# Fitting a nanobody to a strand edge and a helix

The surface this nanobody covers has two main parts: the edge of a strand near the target's N-terminus, and a neighboring helix rich in glutamates, with a histidine just past its end. The target is a plasmid stabilization system protein from Methanoregulaceae.

Target sequence: MYQIRLSRRAEKDLAAIPREHRIHIEQRLEEFAAHPEARHDVVKVRDSPKVAPRYRMRIGEYRATFFIFRDILLIEIITIGKKKNFDY

Starting nanobody: QVQLQESGGGLVQPGGSLRLSCAASGFTFGNHQMYWVRQAPEKGLEWVSTILIRSDKTYYKDSVKGRFTVSRDNAKNTLYLQMNSLKPEDAAQYYCAKLQIQTSDSRGSRDSRGQGTQVTVSS

Predicted starting complex, target first:
């Protein structure tokens, strides 16, 4: 089972999101960390390096970008935002 | 402070049933997914079941599907595991657990779990 860590940027992003959406985003991230084999709206970001692939999850109107460190079972959330404001 | 207390373990014959309970406090129980893990002697921790915040979405280890049912009562802050058709290989210490999202203020935080409850299947 993966642990989840928010970057400082992701903490600020999440804090700016209304409470009900924050709860939903956290639930989807926790589900992915516990059951990455289940179906999720997760894709590899096209321009990410092969040695450090970046992933993106769709959560309603929001997107979360993250790294997966498989050898230490860690998911690091980098950004969270709406599609129009989202930066890869 | 997160506290989890497992109960309901005991000695049962093969084919028997037990219902485990997990009393939770120190957090908003209804806002978190919960899971069951177990540990047999000389073995590592093994995931058993997960229940999401909406109690109609559940996950099970393949070897317990159809025999075990995870449920929750958010009004009572309680997680349950109904174990039917118990087998000798199900004998273990059972723990309930809560996943933690780490922030800069909670770096190094680990998933919370209780002290566990023993399930023994005689043969």
């Amino acid at each position: 089972m993966y642990q989840i860590r928010l970057s400082r940027r992701a903490e600020k992003d999440l804090a700016a999101i209304p409470r009900e959406h924050r709860i939903h985003i956290e639930q989807r991230l926790e589900e992915f960390a516990a059951h990455p084999e289940a179906r999720h709206d997760v894709v590899k970001v096209r321009d990410s390096p092969k040695v450090a692939p970046r992933y993106r999850m769709r959560i309603g109107e929001y997107r979360a970008t993250f790294f997966i460190f498989r050898d230490i079972l860690l998911i690091e959330i980098i950004t969270i935002g709406k599609k129009k404001n989202f930066d890869y | 402070q997160v506290q989890l207390q497992e109960s309901g373990g005991g000695l049962v014959q093969p084919g028997g049933s037990l219902r485990l309970s997990c009393a939770a406090s120190g957090f908003t129980f209804g806002n978190h997914q919960m899971y069951w893990v177990r540990q047999a002697p000389e073995k590592g921790l093994e995931w058993v079941s997960t229940i999401l915040i909406r109690s109609d979405k559940t996950y099970y280890k393949d070897s317990v599907k159809g025999r075990f049912t995870v449920s929750r009562d958010n009004a009572k802050n309680t997680l349950y595991l109904q174990m039917n058709s118990l087998k000798p290989e199900d004998a273990a210490q059972y723990y309930c657990a809560k996943l933690q999202i780490q922030t800069s203020d909670s770096r190094g935080s680990r998933d919370s779990r209780g002290q566990g409850t023993q399930v023994t299947v005689s043969s």

Residues are numbered sequentially along each chain, with no antibody scheme. All structures and binding outcomes here are computed predictions, not measurements.

At the start, the binder's CDR3 runs along the strand, where its Gln102 makes backbone hydrogen bonds with target Ile4 and Leu6. CDR2 lies against the helix, and binder Trp47, Thr50 and Tyr59 gather around target His35. Each design is made from, and compared with, the best one so far, called the reference.

## 1. Q33Y, Y35D and Y59F

Do Q33Y, Y35D and Y59F weaken the predicted interaction? Yes, greatly, and no reliable pose emerges. In the reference, binder Gln33 hydrogen-bonds to the backbone of target Glu30, binder Tyr35 rests on target Met1, and binder Tyr59 hydrogen-bonds to target Glu31. Putting a charge beside methionine may be costly, but the three effects cannot be separated.

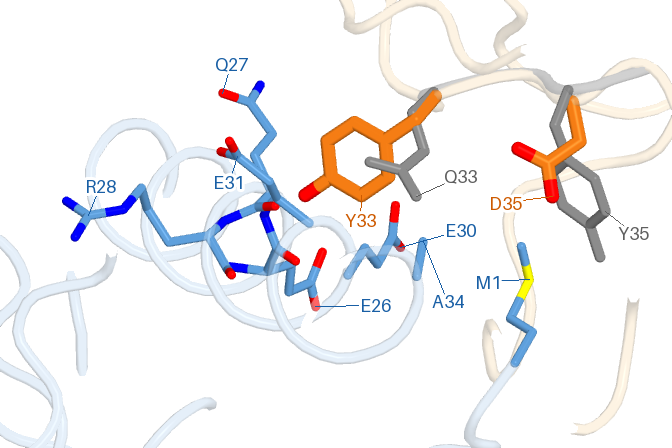
Q33Y and Y35D laid onto the reference pose near target Met1 and Glu30, with old side chains gray, new ones orange and target residues blue. Only one of the repeated predictions is pictured each time, with dashes for its possible hydrogen bonds; the description keeps to bonds found in a majority of the models.

## 2. F29D, Q33M and Q102F

Should F29D, Q33M and Q102F be avoided? No, together they boost predicted binding, and this design becomes the reference. Binder position 29 has no steady contact before or after, while Met33 trades target Glu30 for Met1 and Ala34.

In CDR3, Phe102 gives up glutamine's hydrogen bonds to the strand and settles against target Ile4, Leu6, Glu26 and Glu30, plausibly burying its ring between strand and helix. The pose shifts: binder Arg54 gains a salt bridge to target Glu26, and binder Thr50 lets go of target His35.

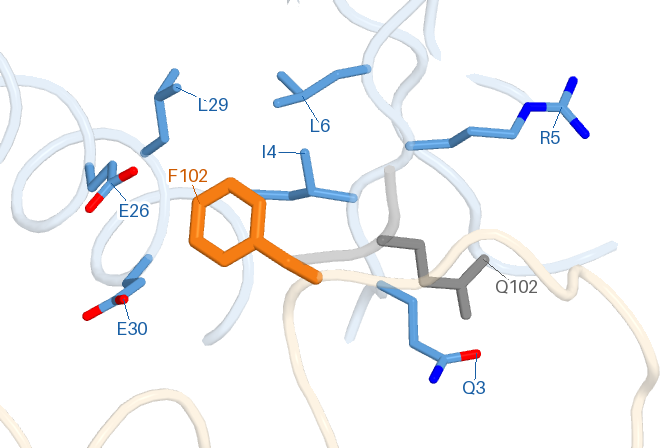
Q102F among target Ile4, Leu6, Glu26 and Glu30.

## 3. M33L

Does M33L give better predicted affinity than the reference has? Yes, and it is carried forward. Leucine at this CDR1 position touches target Met1 and Ala34, just as methionine does. Elsewhere, binder Thr50 regains its hydrogen bond and packing with target His35, while binder Leu52 leaves target Glu30. The shorter, branched side chain may let CDR2 sit more comfortably.

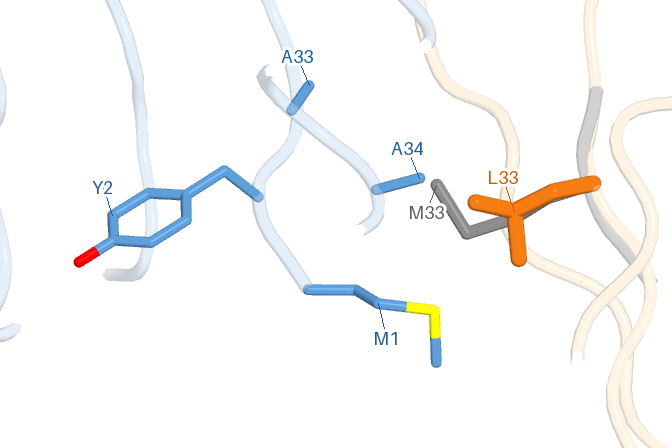
M33L beside target Met1 and Ala34.

## 4. Y35M, Y59L and R110L

Do Y35M, Y59L and R110L weaken the modelled interaction? Yes, severely, leaving the binder's placement uncertain. The two tyrosines being replaced lean on target Met1 and His35. Arg110, in CDR3, hydrogen-bonds to the target's Met1 backbone and touches its Leu73. Leucine's side chain cannot make that bond, though any of the edits could be responsible.

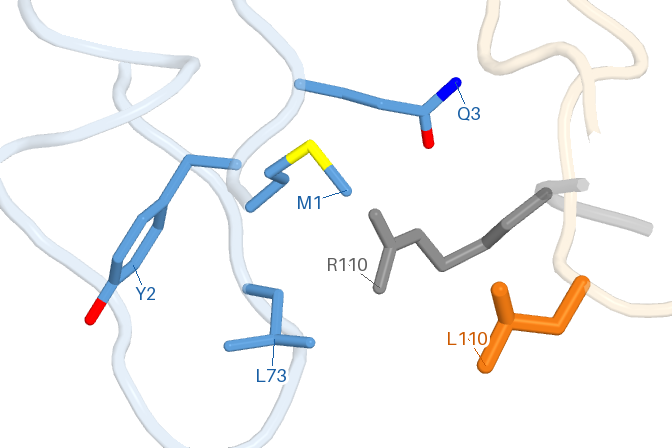
R110L laid onto the reference pose near target Met1, Gln3 and Leu73.

## 5. D105K

Should D105K be avoided? Not necessarily; it is predicted to be neutral, and the reference stays. Asp105 in CDR3 has no lasting contact, and lysine only grazes target Arg5 and Leu74. Reversing the charge probably matters little this far out on the rim.

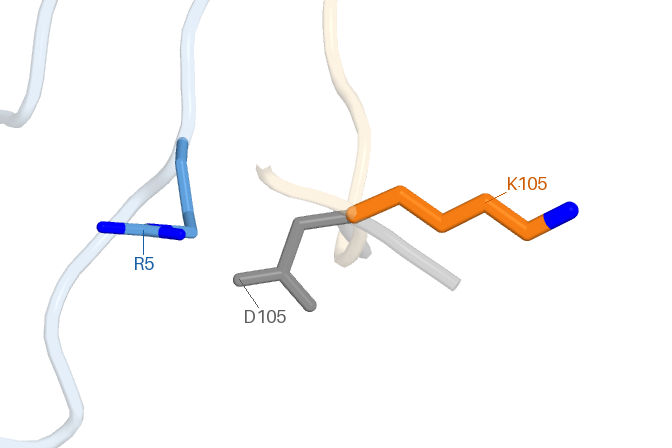
D105K near target Arg5.

## 6. Y59F, F102R and R110E

Do Y59F, F102R and R110E improve on the reference's predicted affinity? No, it is poorer. Binder Phe59 still lies against target His35, but binder Glu110 keeps none of arginine's contacts. Binder Arg102 leaves the helix, hydrogen-bonding to target Gln3 and pairing with the backbone of target Ile4 and Leu6, much as the original glutamine does. The pose shifts, and binder Arg54 loses its salt bridge to target Glu26. Either CDR3 edit could plausibly contribute.

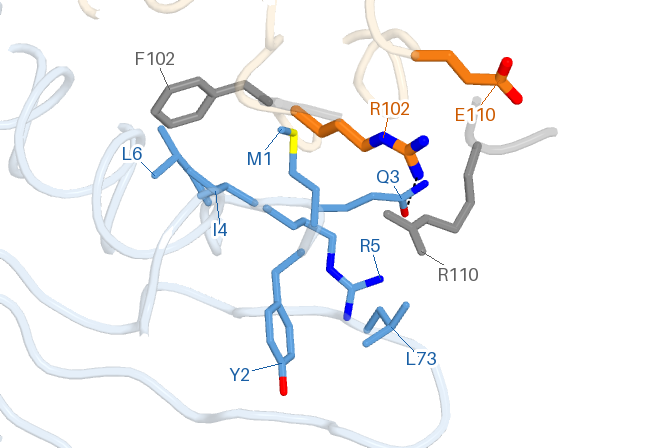
F102R and R110E along target Met1 to Leu6, with target Leu73.

## 7. Y35D, I101L and F102H

Do Y35D, I101L and F102H weaken the computed interaction? Yes, by a wide margin, and no dependable complex is found. In the reference, binder Tyr35 covers target Met1, binder Ile101 pairs with the backbone of target Ile4, and binder Phe102 spans strand and helix. Two of these positions become more polar, which may spoil their packing, but no single edit can be blamed.

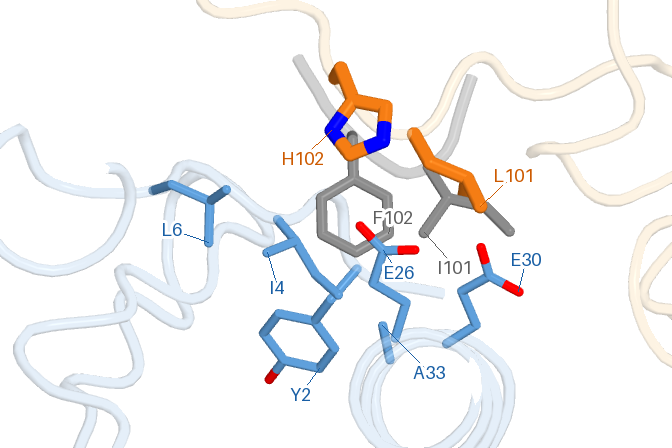
F102H and I101L laid onto the reference pose near target Ile4, Leu6 and Glu30.

## 8. T103D

Should T103D be avoided? Yes, predicted binding drops steeply. Thr103 in CDR3 shares a backbone hydrogen bond with target Ile4 and presses against target Gln3. Aspartate keeps the bond but loses the packing. A carboxylate is also costly to shield from water, which may add to the penalty.

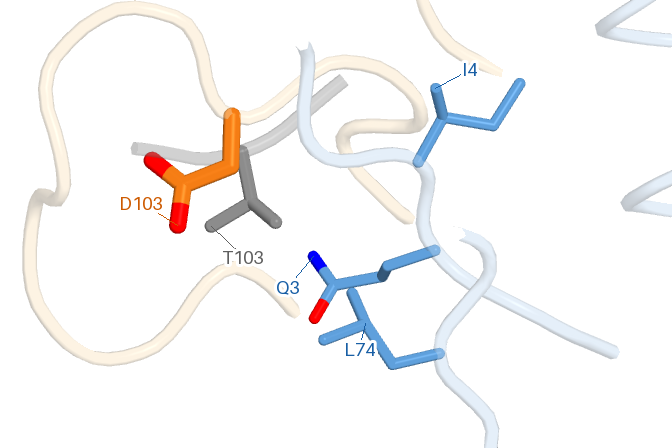
T103D beside target Gln3, Ile4 and Leu74.

## 9. T103S

Does T103S give better predicted affinity than the reference has? No, poorer, although the loss is smaller than with aspartate. Serine also holds the backbone bond to target Ile4 and loses contact with target Gln3. Since it lacks only threonine's methyl group, that group appears useful, either for packing or for favoring an extended backbone.

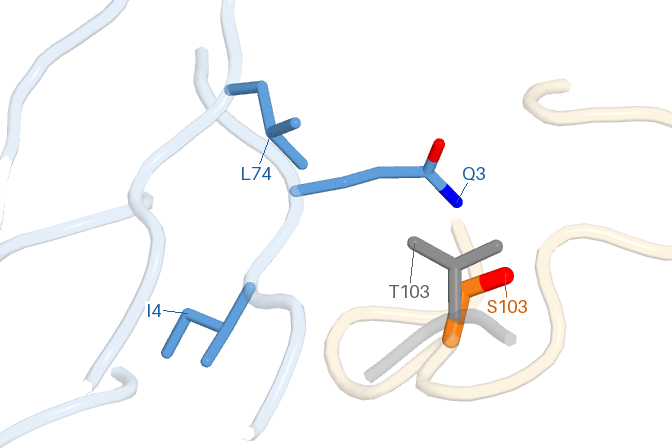
T103S beside target Gln3, Ile4 and Leu74.

## 10. T103W

Does T103W weaken the predicted interaction? Yes, drastically. With no trustworthy pose, there are no new contacts to inspect. The indole may simply be too large for the space threonine occupies beside target Gln3, where the two backbones must stay close to pair.

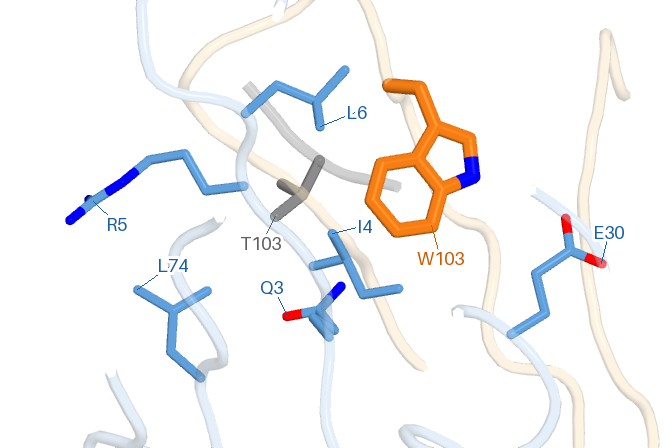
T103W laid onto the reference pose near target Gln3, Ile4, Arg5 and Leu74.

## 11. R54K

Should R54K be avoided? Not necessarily; predicted binding is about level, and the reference keeps arginine. Arg54 in CDR2 forms salt bridges with target Glu26 and Glu30. Lysine only brushes them, while binder Ser55 gains a contact with target Gln27. A positive charge near this acidic patch may be enough without the exact bridges.

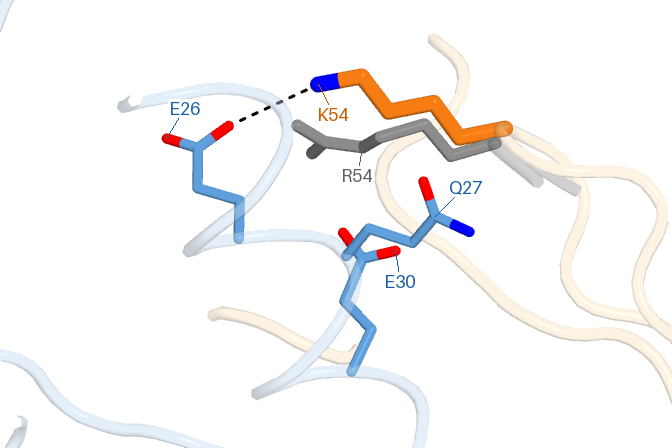
R54K facing target Glu26, Gln27 and Glu30.

## 12. N31G

Does N31G raise predicted affinity above the reference's? No, it is far poorer. Asparagine and glycine at this CDR1 position both make only glancing contact with target Glu30, so the contacts do not explain the result. Glycine might loosen the loop, but that is conjecture.

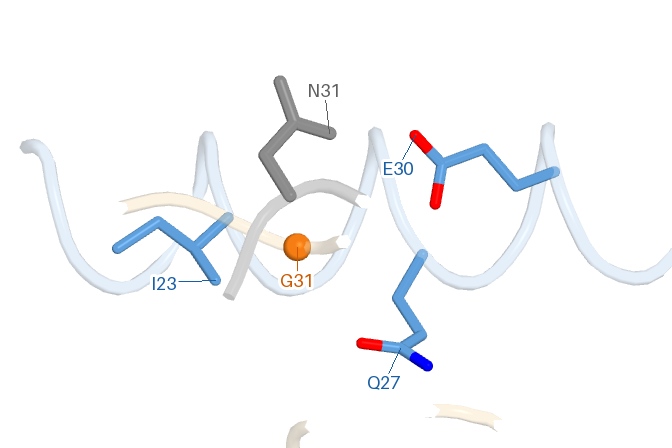
N31G near target Ile23, Gln27 and Glu30, with the old binder laid onto the new pose.

## 13. T50S

Does T50S weaken the modelled interaction? No, it tightens, and this design becomes the reference. Serine in CDR2 preserves threonine's hydrogen bond and packing with target His35. The visible gain is at nearby binder Leu52, which now also reaches target Glu30 and Ala34. Removing a methyl group may give CDR2 room to settle against the helix.

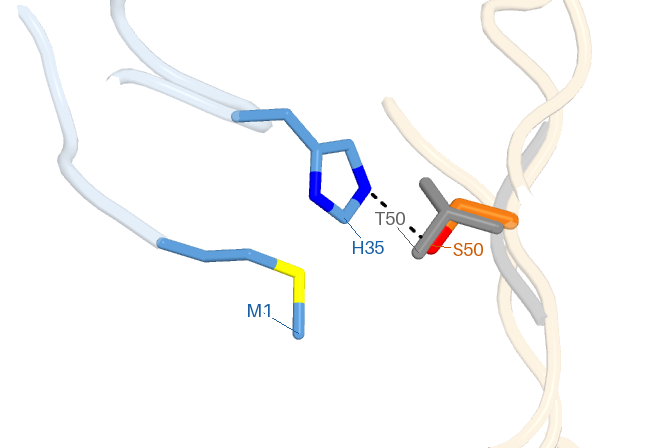
T50S beside target His35 and Met1.

## 14. N31R, L33Y and Y59Q

Should N31R, L33Y and Y59Q be avoided? As a set, yes: predicted binding falls sharply. Binder Arg31 gains a salt bridge with target Glu26, and binder Tyr33 adds hydrogen bonds to the target backbone at Tyr2, Ala33 and Ala34. Binder Gln59 still touches target His35, but the binder's Trp47 and Ser50 both lose it. The new polar bonds seem a poor exchange for enclosing that histidine.

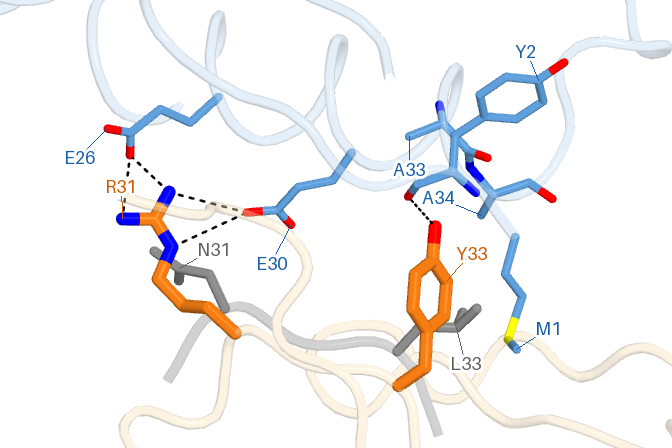
L33Y and N31R near target Tyr2, Glu26, Ala33 and Ala34.

## 15. L52P

Does L52P give better predicted affinity than the reference has? No, poorer. Leu52 in CDR2 lies across target Glu30, Glu31 and Ala34, whereas proline meets target Gln27 and Glu31. The pose shifts, and although binder His32 gains a hydrogen bond to target Glu30, binder Arg54 loses its salt bridges. Proline's short reach and constrained backbone probably suit this helix face less well.

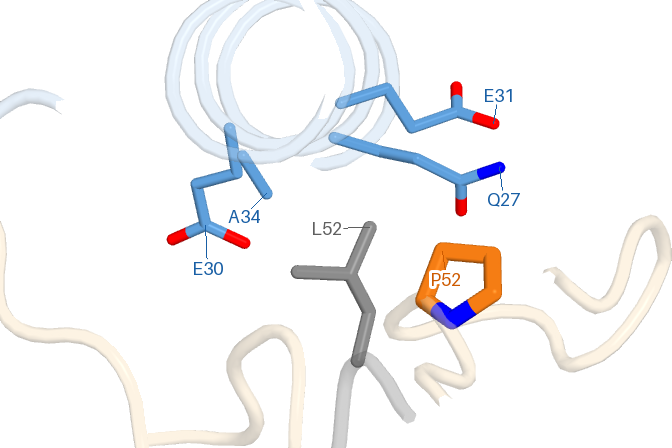
L52P against target Gln27, Glu30, Glu31 and Ala34.

## 16. Y59I

Does Y59I weaken the predicted interaction? Yes, heavily, and the binder can no longer be placed with confidence. Tyr59 in CDR2 rests against target His35, and a branched aliphatic side chain may be a poor substitute for its flat ring. Phenylalanine and glutamine can keep that contact, but neither is tested alone.

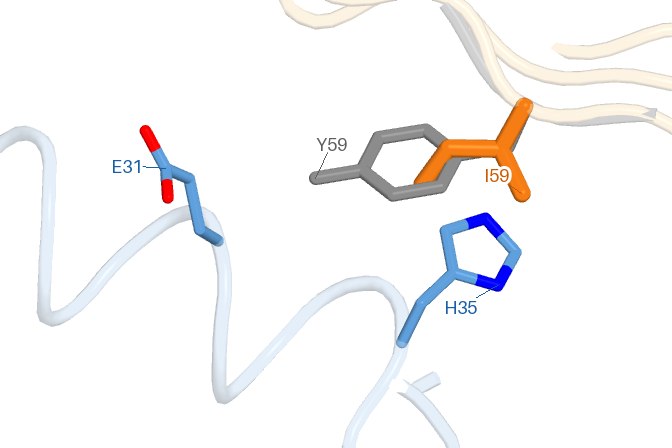
Y59I laid onto the reference pose near target Glu31 and His35.

## 17. F102H

Should F102H be avoided? Yes, predicted binding drops. Like glutamine and arginine at this CDR3 position, histidine pairs with the backbone of target Ile4 and Leu6 instead of packing between strand and helix. The pose shifts, taking binder Leu33 off target Met1 and binder Leu52 off target Glu30 and Ala34. This lone edit suggests that phenylalanine's nonpolar ring is worth more than those backbone bonds.

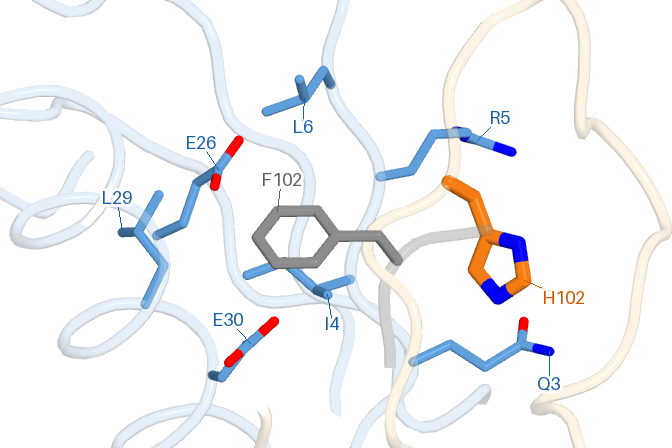
F102H among target Ile4, Leu6, Glu26 and Glu30.

## 18. L52F, Y59L and L99Y

Do L52F, Y59L and L99Y improve on the reference's predicted affinity? No, it is much poorer, with no credible pose. In the reference, binder Leu52 lies on the helix, and Leu99 in CDR3 nestles against target Met1 and Gln3. Larger rings may crowd both sites, but losing the binder's Tyr59 ring could also account for the fall.

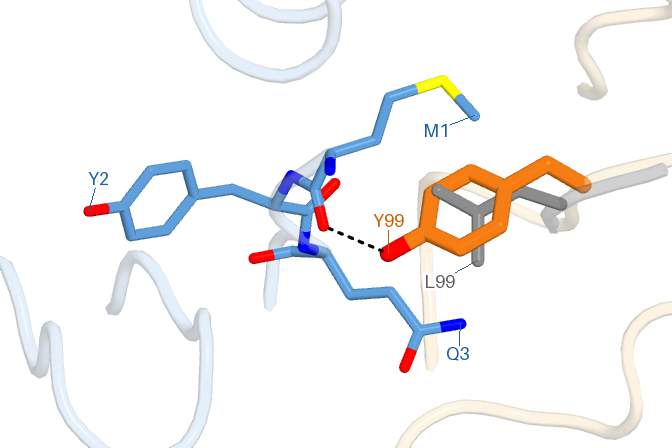
L99Y near target Met1, Tyr2 and Gln3.

## What this target wants from a binder

The best of the series is design 13, which differs from the start by F29D, Q33L, T50S and Q102F. Its predicted binding is far better than the start's, and its interface is modelled with confidence.

Final sequence: QVQLQESGGGLVQPGGSLRLSCAASGFTDGNHLMYWVRQAPEKGLEWVSSILIRSDKTYYKDSVKGRFTVSRDNAKNTLYLQMNSLKPEDAAQYYCAKLQIFTSDSRGSRDSRGQGTQVTVSS

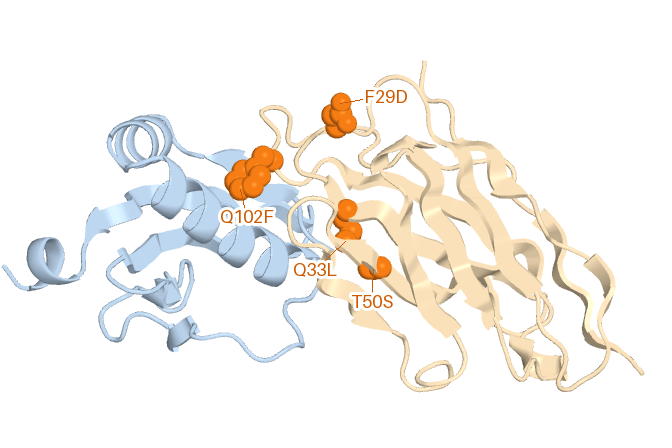
The whole final complex, with the target pale blue, the binder pale orange and side chains that differ from the start as orange spheres.

Along the strand, the predictions favor backbone pairing from binder Ile101 and Thr103 to target Ile4, with phenylalanine at binder position 102 reaching across to the helix. Around target Met1, they favor leucine over methionine at binder position 33. The binder's Tyr35, Leu99 and Arg110 complete that patch, though they are only ever edited alongside other residues.

On the helix, the favored binder offers leucine at 52 for packing and either arginine or lysine at 54 near the glutamates. It surrounds target His35 with its own Trp47, a small hydroxyl side chain at 50 and tyrosine at 59.

The predictions argue against binder glycine at 31, proline at 52, isoleucine at 59, polar residues at 102, and aspartate, serine or tryptophan at 103. They also favor judging each site by its own fit: the same threonine-to-serine edit improves predicted binding at 50 and reduces it at 103.